# Reshaping a minibinder for a dienelactone hydrolase domain

Target, the Dienelactone hydrolase domain-containing protein from Bacteria: MLYPVYKSTYERGDGMETDVASITSDWRDHVVMWVKDASRAIDYAETRPELDRSKLAYYGYSWGAEMGAIVPAVEPRIKVCILALGGLDFHRSLPEADTINFISRVKQPVLMLNGHYDFFFPVESTQEPFYRLLGSRKDQKKHLLYETGHNIPRNELIKETLNWLDRYLGPVN

Starting design, a minibinder of 63 residues: KYRILFVWFSSDDFDDDELNEFLKELAKKSGYVVLGLVKGADGSNTLLLIDPNGKIIAEFKLS

In silico complex, binder last:
């Protein structure tokens, strides 16, 4: 029961989300809106002549890492992914709006960085299934596990992100 | 041309100082332009563009 409280932008009281269908419908509508906003942000980047549209990486943090099971699956302009402190969403939503139904279509290289003792995204029930279900080639997905809670040491996060970017998009000159 | 690091997060994930420091460090260390999308408490998204020197070069609401 760790997902609904942490990942939601709406803090949930015990009695506020008693209707599973209502919660699922609101979540589905938000996912659609969020995917559209991600696409609009990338569209804007393509209007900038100083930016290289062929070298675009997705970096998701916590809630944004969970969205890394959907956005890269439907946004082919993303070439490589780094997902920090994420995992599968097990809250009670409709399966057709659930990340589990998109994740196999994420084909990009994916680096996952997680805490072993993460209270919001437990390893066995959220992180390992996320990793296993990614559609990326086995040699292009990686799961790094740190002896932390919902946190990754900043220097490790930066270092591993830069290494992953250099590996799949080449070093920056 | 600069490469693009799309960073997506909720405003609930960071306080403002932590966010600025993290995004600036990513931009500086990577040499990428950071394309940030920040989902605010009112449900609107703010787009940020941060160059590799840590300078915000664009900022506006998407909706």
């Amino acid at each position: 029961m760790l997902y609904p409280v942490y990942k939601s932008t709406y803090e949930r009281g015990d009695g506020m989300e008693t209707d599973v269908a209502s919660i699922t419908s609101d979540w589905r509508d938000h996912v659609v809106m969020w995917v559209k906003d991600a696409s609009r942000a990338i569209d804007y980047a393509e209007t900038r002549p100083e930016l290289d549209r062929s070298k675009l990486a997705y970096y998701g943090y916590s809630w944004g890492a969970e969205m890394g099971a959907i956005v890269p699956a439907v946004e082919p302009r993303i070439k490589v992914c780094i997902l920090a402190l994420g995992g599968l969403d097990f809250h009670r939503s409709l399966p057709e709006a659930d990340t589990i139904n998109f994740i196999s279509r994420v084909k990009q290289p994916v680096l996952m960085l997680n805490g072993h003792y993460d209270f919001f995204f437990p390893v066995e029930s959220t992180q390992e299934p996320f990793y296993r279900l990614l559609g990326s080639r086995k040699d292009q997905k990686k799961h790094l596990l740190y002896e932390t809670g919902h946190n990754i040491p900043r220097n490790e996060l930066i270092k591993e992100t830069l290494n992953w970017l250099d590996r799949y998009l080449g070093p920056v000159n | 041309k600069y490469r693009i690091l799309f960073v997506w997060f909720s405003s609930d994930d960071f306080d403002d100082d932590e966010l600025n420091e993290f995004l600036k460090e990513l931009a500086k260390k990577s040499g990428y332009v950071v394309l940030g999308l920040v989902k605010g408490a009112d449900g609107s998204n703010t787009l940020l563009l941060i160059d590799p020197n840590g300078k915000i070069i664009a900022e506006f609401k998407l909706s």

Nobody has measured binding here; every structure and every effect described below is computed by a structure prediction model.

## Helix 1, the Y32 loop and strand 1

Problem: The parent, meaning the best design so far, is at this point the starting design. A mutant carries two edits, K29F in helix 1 and V33P in strand 2. Is it worth pursuing for binding?

Solution: No, it is predicted to bind far worse, and the parent stays. The listed contacts do not explain the fall. F29 still packs on the target's I158, as K29 does, and P33 still packs on the target's L51, as V33 does. Proline cannot offer a backbone NH for hydrogen bonding, so it may disturb strand 2, but the two edits arrive together and the blame cannot be assigned.

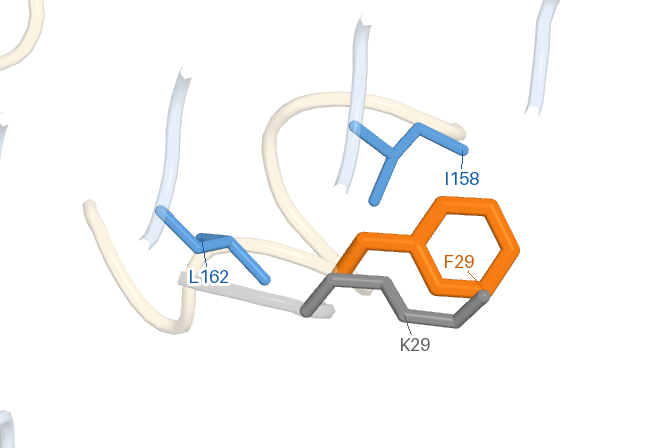
Close-up of K29F, with the old side chain in gray, the new one in orange and the target's I158 and L162 in blue. Dashes in these pictures mark polar contacts in a single prediction; the discussion ignores those that don't recur across predictions.

Problem: Summarise the binding consequence of V7I, an edit in strand 1, for this target.

Solution: Predicted binding is unaltered, so the parent keeps V7. The valine packs on the target's Y59, and the isoleucine does the same. Both side chains are aliphatic and differ by a single carbon, which probably explains why the swap matters so little.

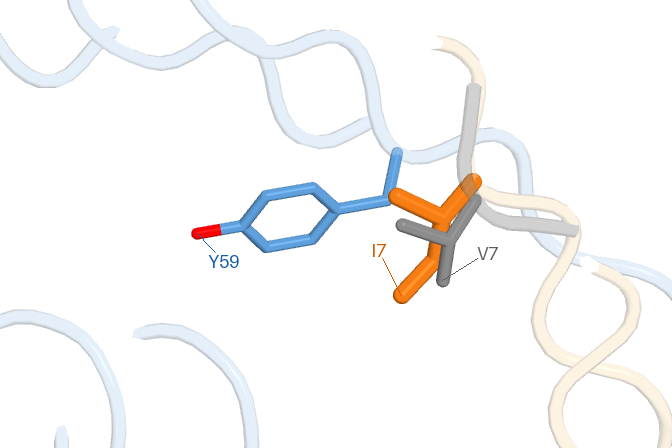
Close-up of V7I beside the target's Y59.

Problem: Y32 sits in the loop between helix 1 and strand 2. Should the Y32F mutant be considered a downgrade from the parent?

Solution: No, the model sees an essentially lateral move, and the parent is unchanged. Y32 packs on the target's L165, L169 and V172; F32 keeps the two leucines and lets go of V172. Nearby, the binder's R3 also leaves V172, while K29 shifts from the target's I158 to its L162. The aromatic ring remains and only the hydroxyl is gone, which suggests that the hydroxyl adds little here.

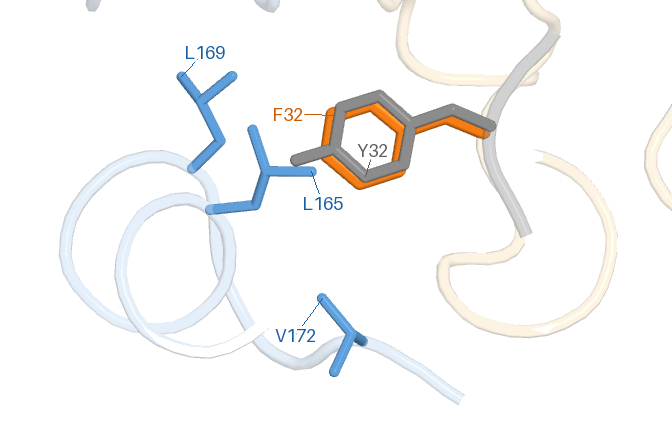
Close-up of Y32F with the target's L165, L169 and V172.

Problem: The same loop position now receives a proline. Would the Y32P mutant outcompete the parent for the target?

Solution: No, it would plausibly lose, and by a large predicted margin. The parent keeps Y32. P32 still meets the target's V172 but gives up L165 and L169. The binder's R3 moves too: it gains a salt bridge with the target's D166 and packs on L169, yet loses its hydrogen bonds to the backbone of L169 and P171. Proline is much smaller than tyrosine and has no aromatic ring, so it probably cannot cover the same greasy surface.

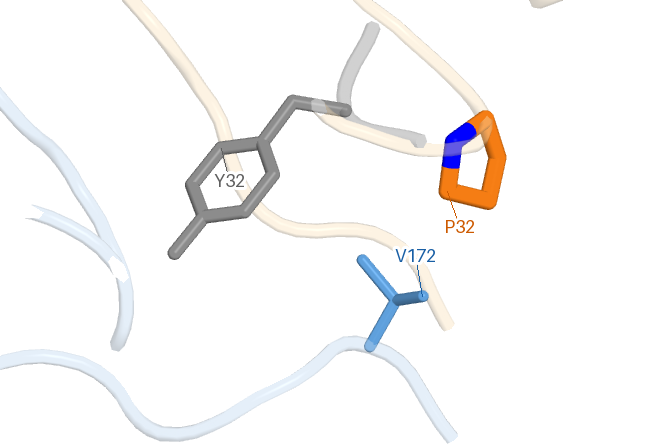
Close-up of Y32P near the target's V172, with the old binder laid onto the new pose.

Problem: Which direction does binding move with K29R, an edit in helix 1?

Solution: Nowhere; the prediction stays flat and the parent keeps its lysine. Both K29 and R29 pack on the target's I158. Elsewhere, the binder's W8 picks up the target's Y58. Arginine preserves the positive charge and a long side chain, a likely reason for the small effect.

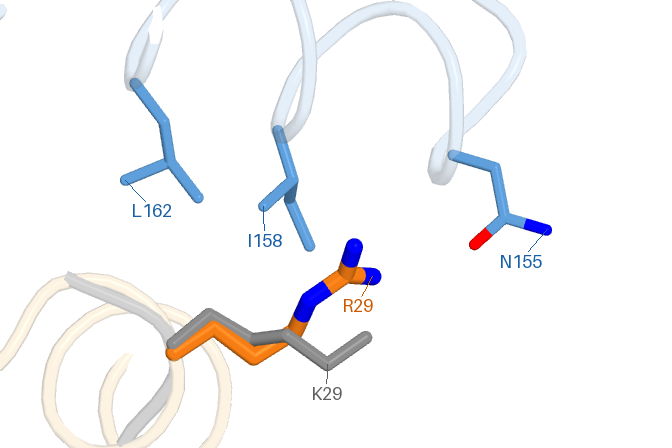
Close-up of K29R with the target's N155, I158 and L162.

Problem: A mutant combines Y32E, in the loop, with L47I, in strand 3. Is it worth pursuing for binding?

Solution: No, it is predicted to bind far worse, and neither edit is carried forward. E32 keeps only L165 of the three target residues that Y32 covers, losing L169 and V172. I47 still packs on the target's A41 and Y44, just as L47 does. The binder's R3 again trades backbone hydrogen bonds at L169 and P171 for a salt bridge with the target's D166. A charged side chain is a poor match for a hydrophobic patch, which makes Y32E the likelier culprit, though no mutant separates the pair.

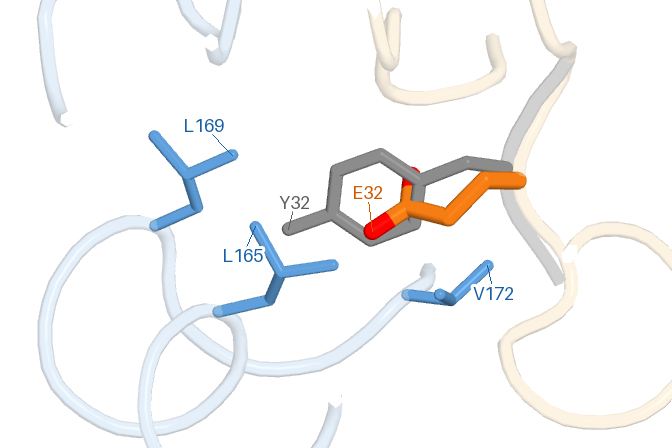
Close-up of Y32E with the target's L165, L169 and V172.

## Strands 2 and 3

Problem: Summarise the binding consequence of a mutant with K39H in strand 2 and L49Q in strand 3.

Solution: Predicted binding is unaltered, and the parent keeps K39 and L49. H39 packs on the target's W34 and W63, as K39 does. Q49 behaves differently from L49: the leucine packs on the target's R48, whereas the glutamine hydrogen-bonds to its Y44 and E50. The polar amide may simply exchange one modest contribution for another, but only the pair is tested, so opposing effects could be hidden.

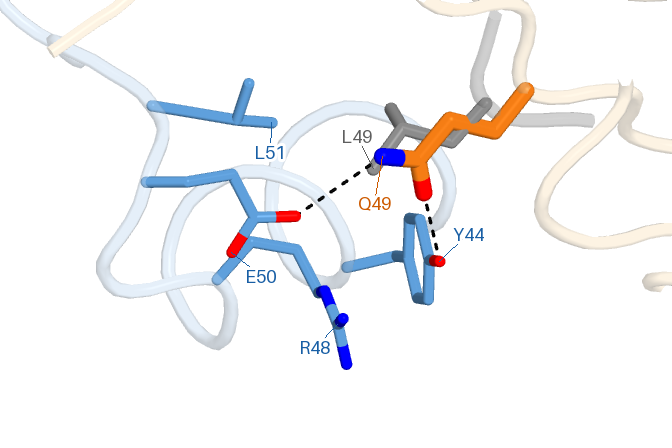
Close-up of L49Q with the target's Y44, R48, E50 and L51.

Problem: Should the L35F mutant, edited in strand 2, be considered a downgrade from the parent?

Solution: No, it is modelled as essentially a lateral move, and L35 stays. The leucine packs on the target's A41. The larger phenylalanine reaches the target's Y44, A45 and L51 instead, while the binder's L37 loses its packing on the target's D37. The extra reach of the ring is probably offset by contacts given up, leaving no predicted gain.

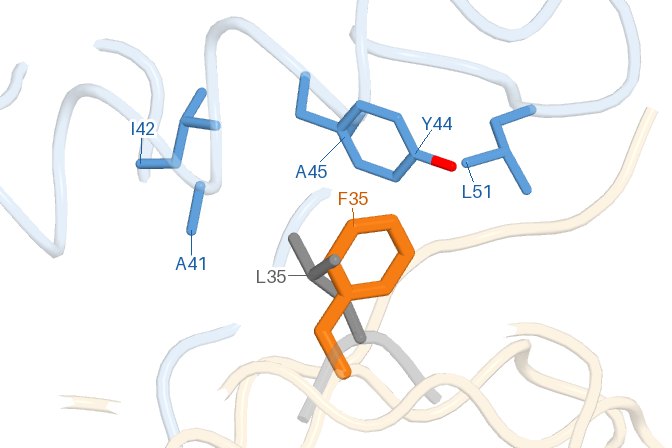
Close-up of L35F with the target's A41, I42, Y44, A45 and L51.

## The F14 loop and strand 1

Problem: F14 lies in the loop between strand 1 and helix 1. Would the F14Y mutant outcompete the parent?

Solution: Plausibly not; the two look evenly matched in the prediction, so F14 remains. F14 packs on the target's Y61, and Y14 keeps that packing while adding a hydrogen bond to the same residue. A polar group gives up contact with water to make such a bond, which may be why the addition brings no visible benefit.

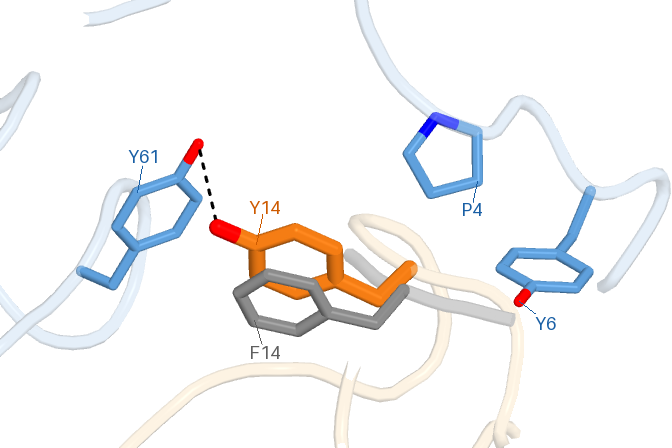
Close-up of F14Y with the target's P4, Y6 and Y61.

Problem: Which direction does binding move when strand 1 takes two edits at once, F6L and W8M?

Solution: Upward, according to the model, and the mutant with both edits becomes the new parent. F6 packs on the target's A38 and Y58; L6 keeps Y58 and swaps A38 for I42. W8 packs on the target's W34, A38, W63 and V71, while M8 holds W63, adds Y58 and drops the other three. The backbone pairing with the target's A57 and Y59 survives, and residue 8 now pairs with Y61 as well. Smaller, more flexible side chains may let the strand settle more easily, but the edits are not separated, so the gain belongs to the pair.

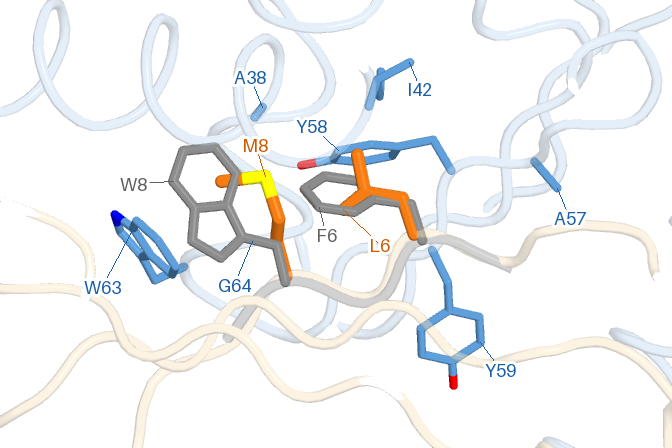
Close-up of W8M and F6L with the target's A38, I42, A57, Y58, Y59, W63 and G64.

Problem: Near the start of strand 1, is the R3D mutant worth pursuing for binding?

Solution: No, it is predicted to bind worse, and the parent keeps R3. The arginine packs on the target's K55 and V172, and its side chain hydrogen-bonds to the backbone of L169, G170 and P171. D3 retains only the packing on K55. It also sits close to the target's D52, a residue of the same negative charge. The shorter, acidic side chain probably loses on both counts.

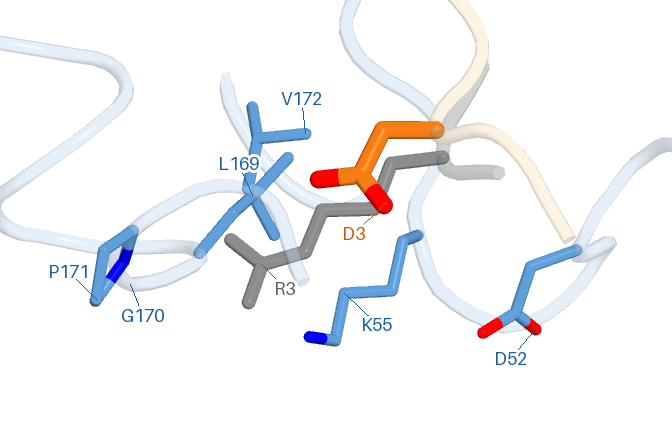
Close-up of R3D with the target's D52, K55, L169, G170, P171 and V172.

Problem: Summarise the binding consequence of F9I, further along strand 1.

Solution: Predicted binding is enhanced, and F9I joins F6L and W8M in the new parent. F9 makes only fleeting contact with the target's Y61 and W63, whereas I9 packs properly on Y61. Around it, the binder's L5 gains the target's L165 and L26 gains I158, while D13 lets go of Y61. A smaller aliphatic side chain perhaps fits this spot better than a bulky ring.

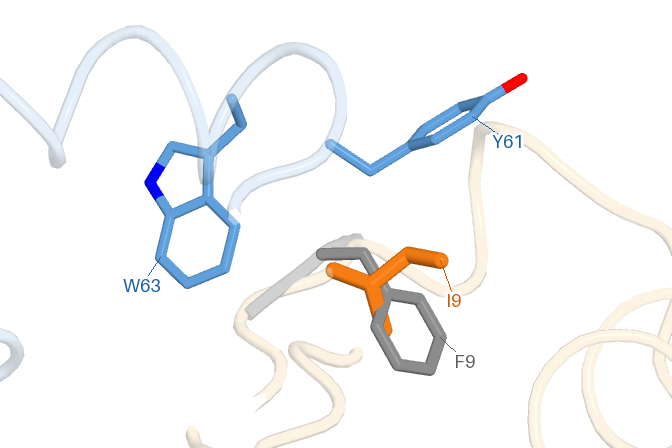
Close-up of F9I with the target's Y61 and W63.

Problem: Should the S10F mutant, edited at the end of strand 1, be considered a downgrade from the parent?

Solution: Yes, the model calls it a downgrade, and S10 stays. Serine only grazes the target's W63, and the much larger phenylalanine does no more. The neighbours pay: M8 loses the target's W63 and M67 and takes up A38, and L6 loses Y58. The added bulk may be pushing them out of place.

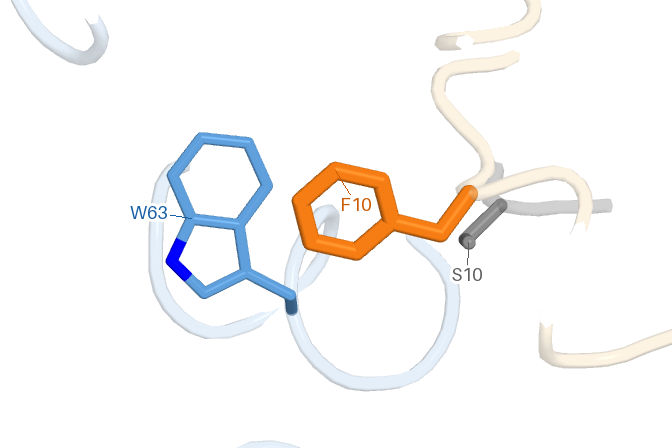
Close-up of S10F with the target's W63.

Problem: A mutant puts aromatic residues back into strand 1 through M8W and I9Y. Would it outcompete the parent?

Solution: No, it would plausibly lose, and the predicted drop is large. The parent keeps M8 and I9. W8 gains the target's W34, A38, G64 and V71, holds Y58 and W63, and gives up only M67, so a longer contact list does not bring better predicted binding. Y9, by contrast, merely brushes Y61, on which I9 packs. Two bulky rings side by side may be hard to accommodate, though the edits are not tested apart.

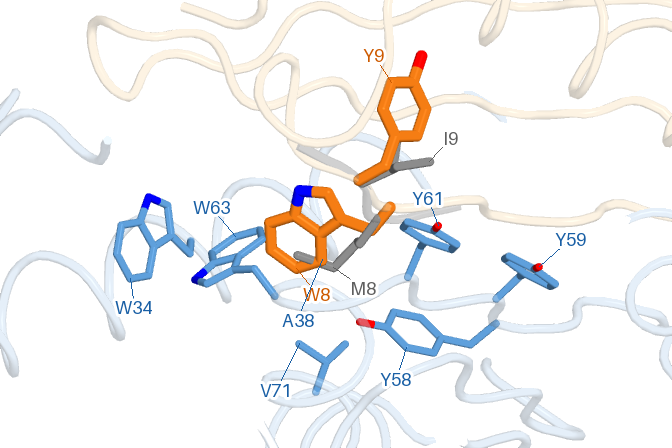
Close-up of M8W and I9Y with the target's W34, A38, Y58, Y59, Y61, W63 and V71.

## The N-terminus, helix 1 and the D12 loop

Problem: Which direction does binding move with K1R, at the very start of the chain?

Solution: Nowhere; it is expected to stay flat, and K1 remains. Lysine and arginine both pack on the target's E50, L51 and D52, and R1 adds a salt bridge with D52. Since both carry a positive charge beside acidic residues, the exchange probably changes little.

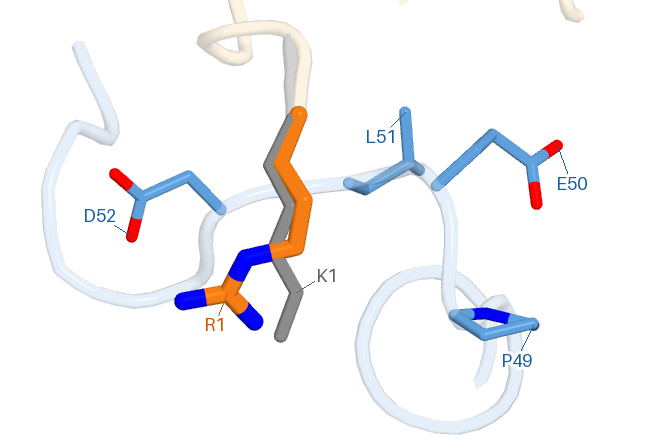
Close-up of K1R with the target's P49, E50, L51 and D52.

Problem: Is L26F, an edit in helix 1, worth pursuing for binding?

Solution: Not for binding; the prediction is unchanged, and the parent keeps L26. The leucine packs on the target's Y59 and I158. F26 keeps both and adds L157 and T161. Either hydrophobic side chain seems to suit this surface, and the larger one earns no predicted advantage.

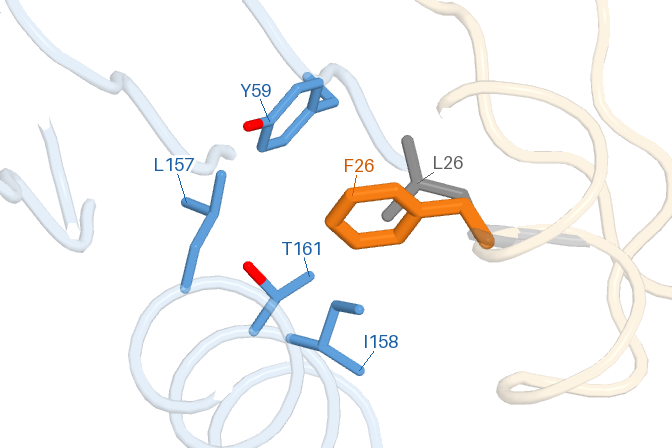
Close-up of L26F with the target's Y59, L157, I158 and T161.

Problem: Summarise the binding consequence of a mutant with D12K, in the loop after strand 1, and S30T, at the end of helix 1.

Solution: Predicted binding is unaltered, and neither edit is kept. D12 has no lasting contact with the target, while K12 forms a salt bridge with the target's D19. S30 lightly touches the target's L162, L165 and V172; T30 packs more firmly on the two leucines. A salt bridge exposed to water often contributes little, which may apply here, but the pair is not separated.

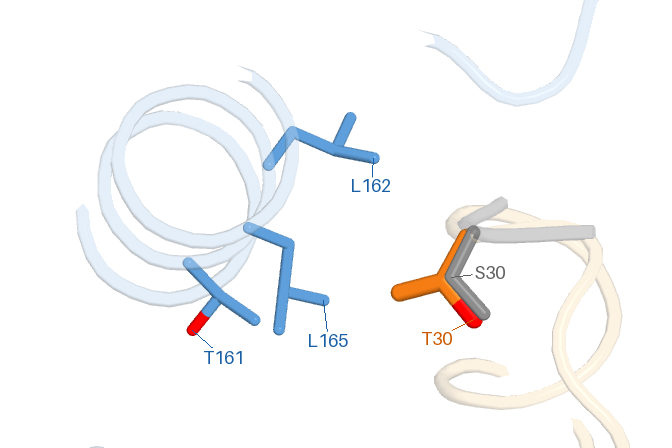
Close-up of S30T with the target's T161, L162 and L165.

## The resulting complex

The best design is therefore the parent carrying F6L, W8M and F9I. It is predicted to bind far better than the starting design, and the model is confident in its interface.

Final design: KYRILLVMISSDDFDDDELNEFLKELAKKSGYVVLGLVKGADGSNTLLLIDPNGKIIAEFKLS

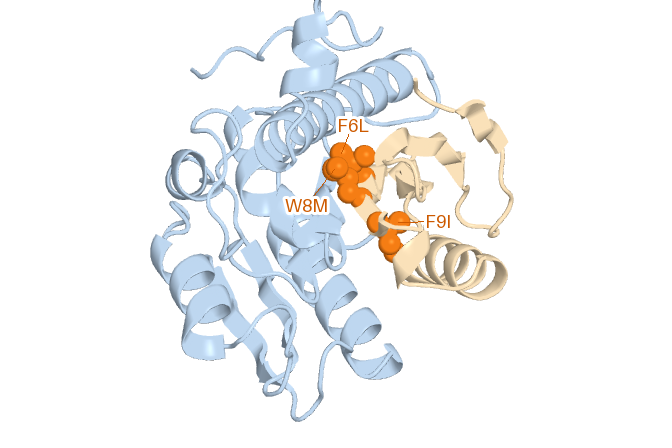
The whole final complex, with the target in pale blue, the binder in pale orange and the side chains that differ from the start as orange spheres.

## What this target wants from a binder

The predictions favor a first strand that pairs backbone to backbone with the target's K55, A57, Y59 and Y61 and carries compact hydrophobic side chains. Leucine at 6 and methionine at 8 do well together, isoleucine at 9 does well alone, and position 7 accepts valine or isoleucine. Returning tryptophan to 8 along with tyrosine at 9 is best avoided, as is phenylalanine at 10, where small serine is preferred.

Around the target's L165, L169 and V172, position 32 favors an aromatic ring, either tyrosine or phenylalanine. Proline there looks costly, and glutamate is doubtful, having been tried only alongside L47I. Position 3 favors arginine, which reaches the backbone of L169 to P171; aspartate gives that up. Position 1 favors a positive charge facing the target's E50 and D52.

Helix 1 looks more forgiving. Position 26 takes leucine or phenylalanine near I158, and position 29 takes lysine or arginine. Phenylalanine at 29 and proline at 33 fail as a pair, so each remains under suspicion. Positions 14 and 35 tolerate the changes tried, as do 39 and 49 when changed together.

The broader lesson is that counting contacts is a poor guide here. Added rings, hydrogen bonds and salt bridges often leave the prediction flat, while trimming bulk in strand 1 accompanies both predicted gains.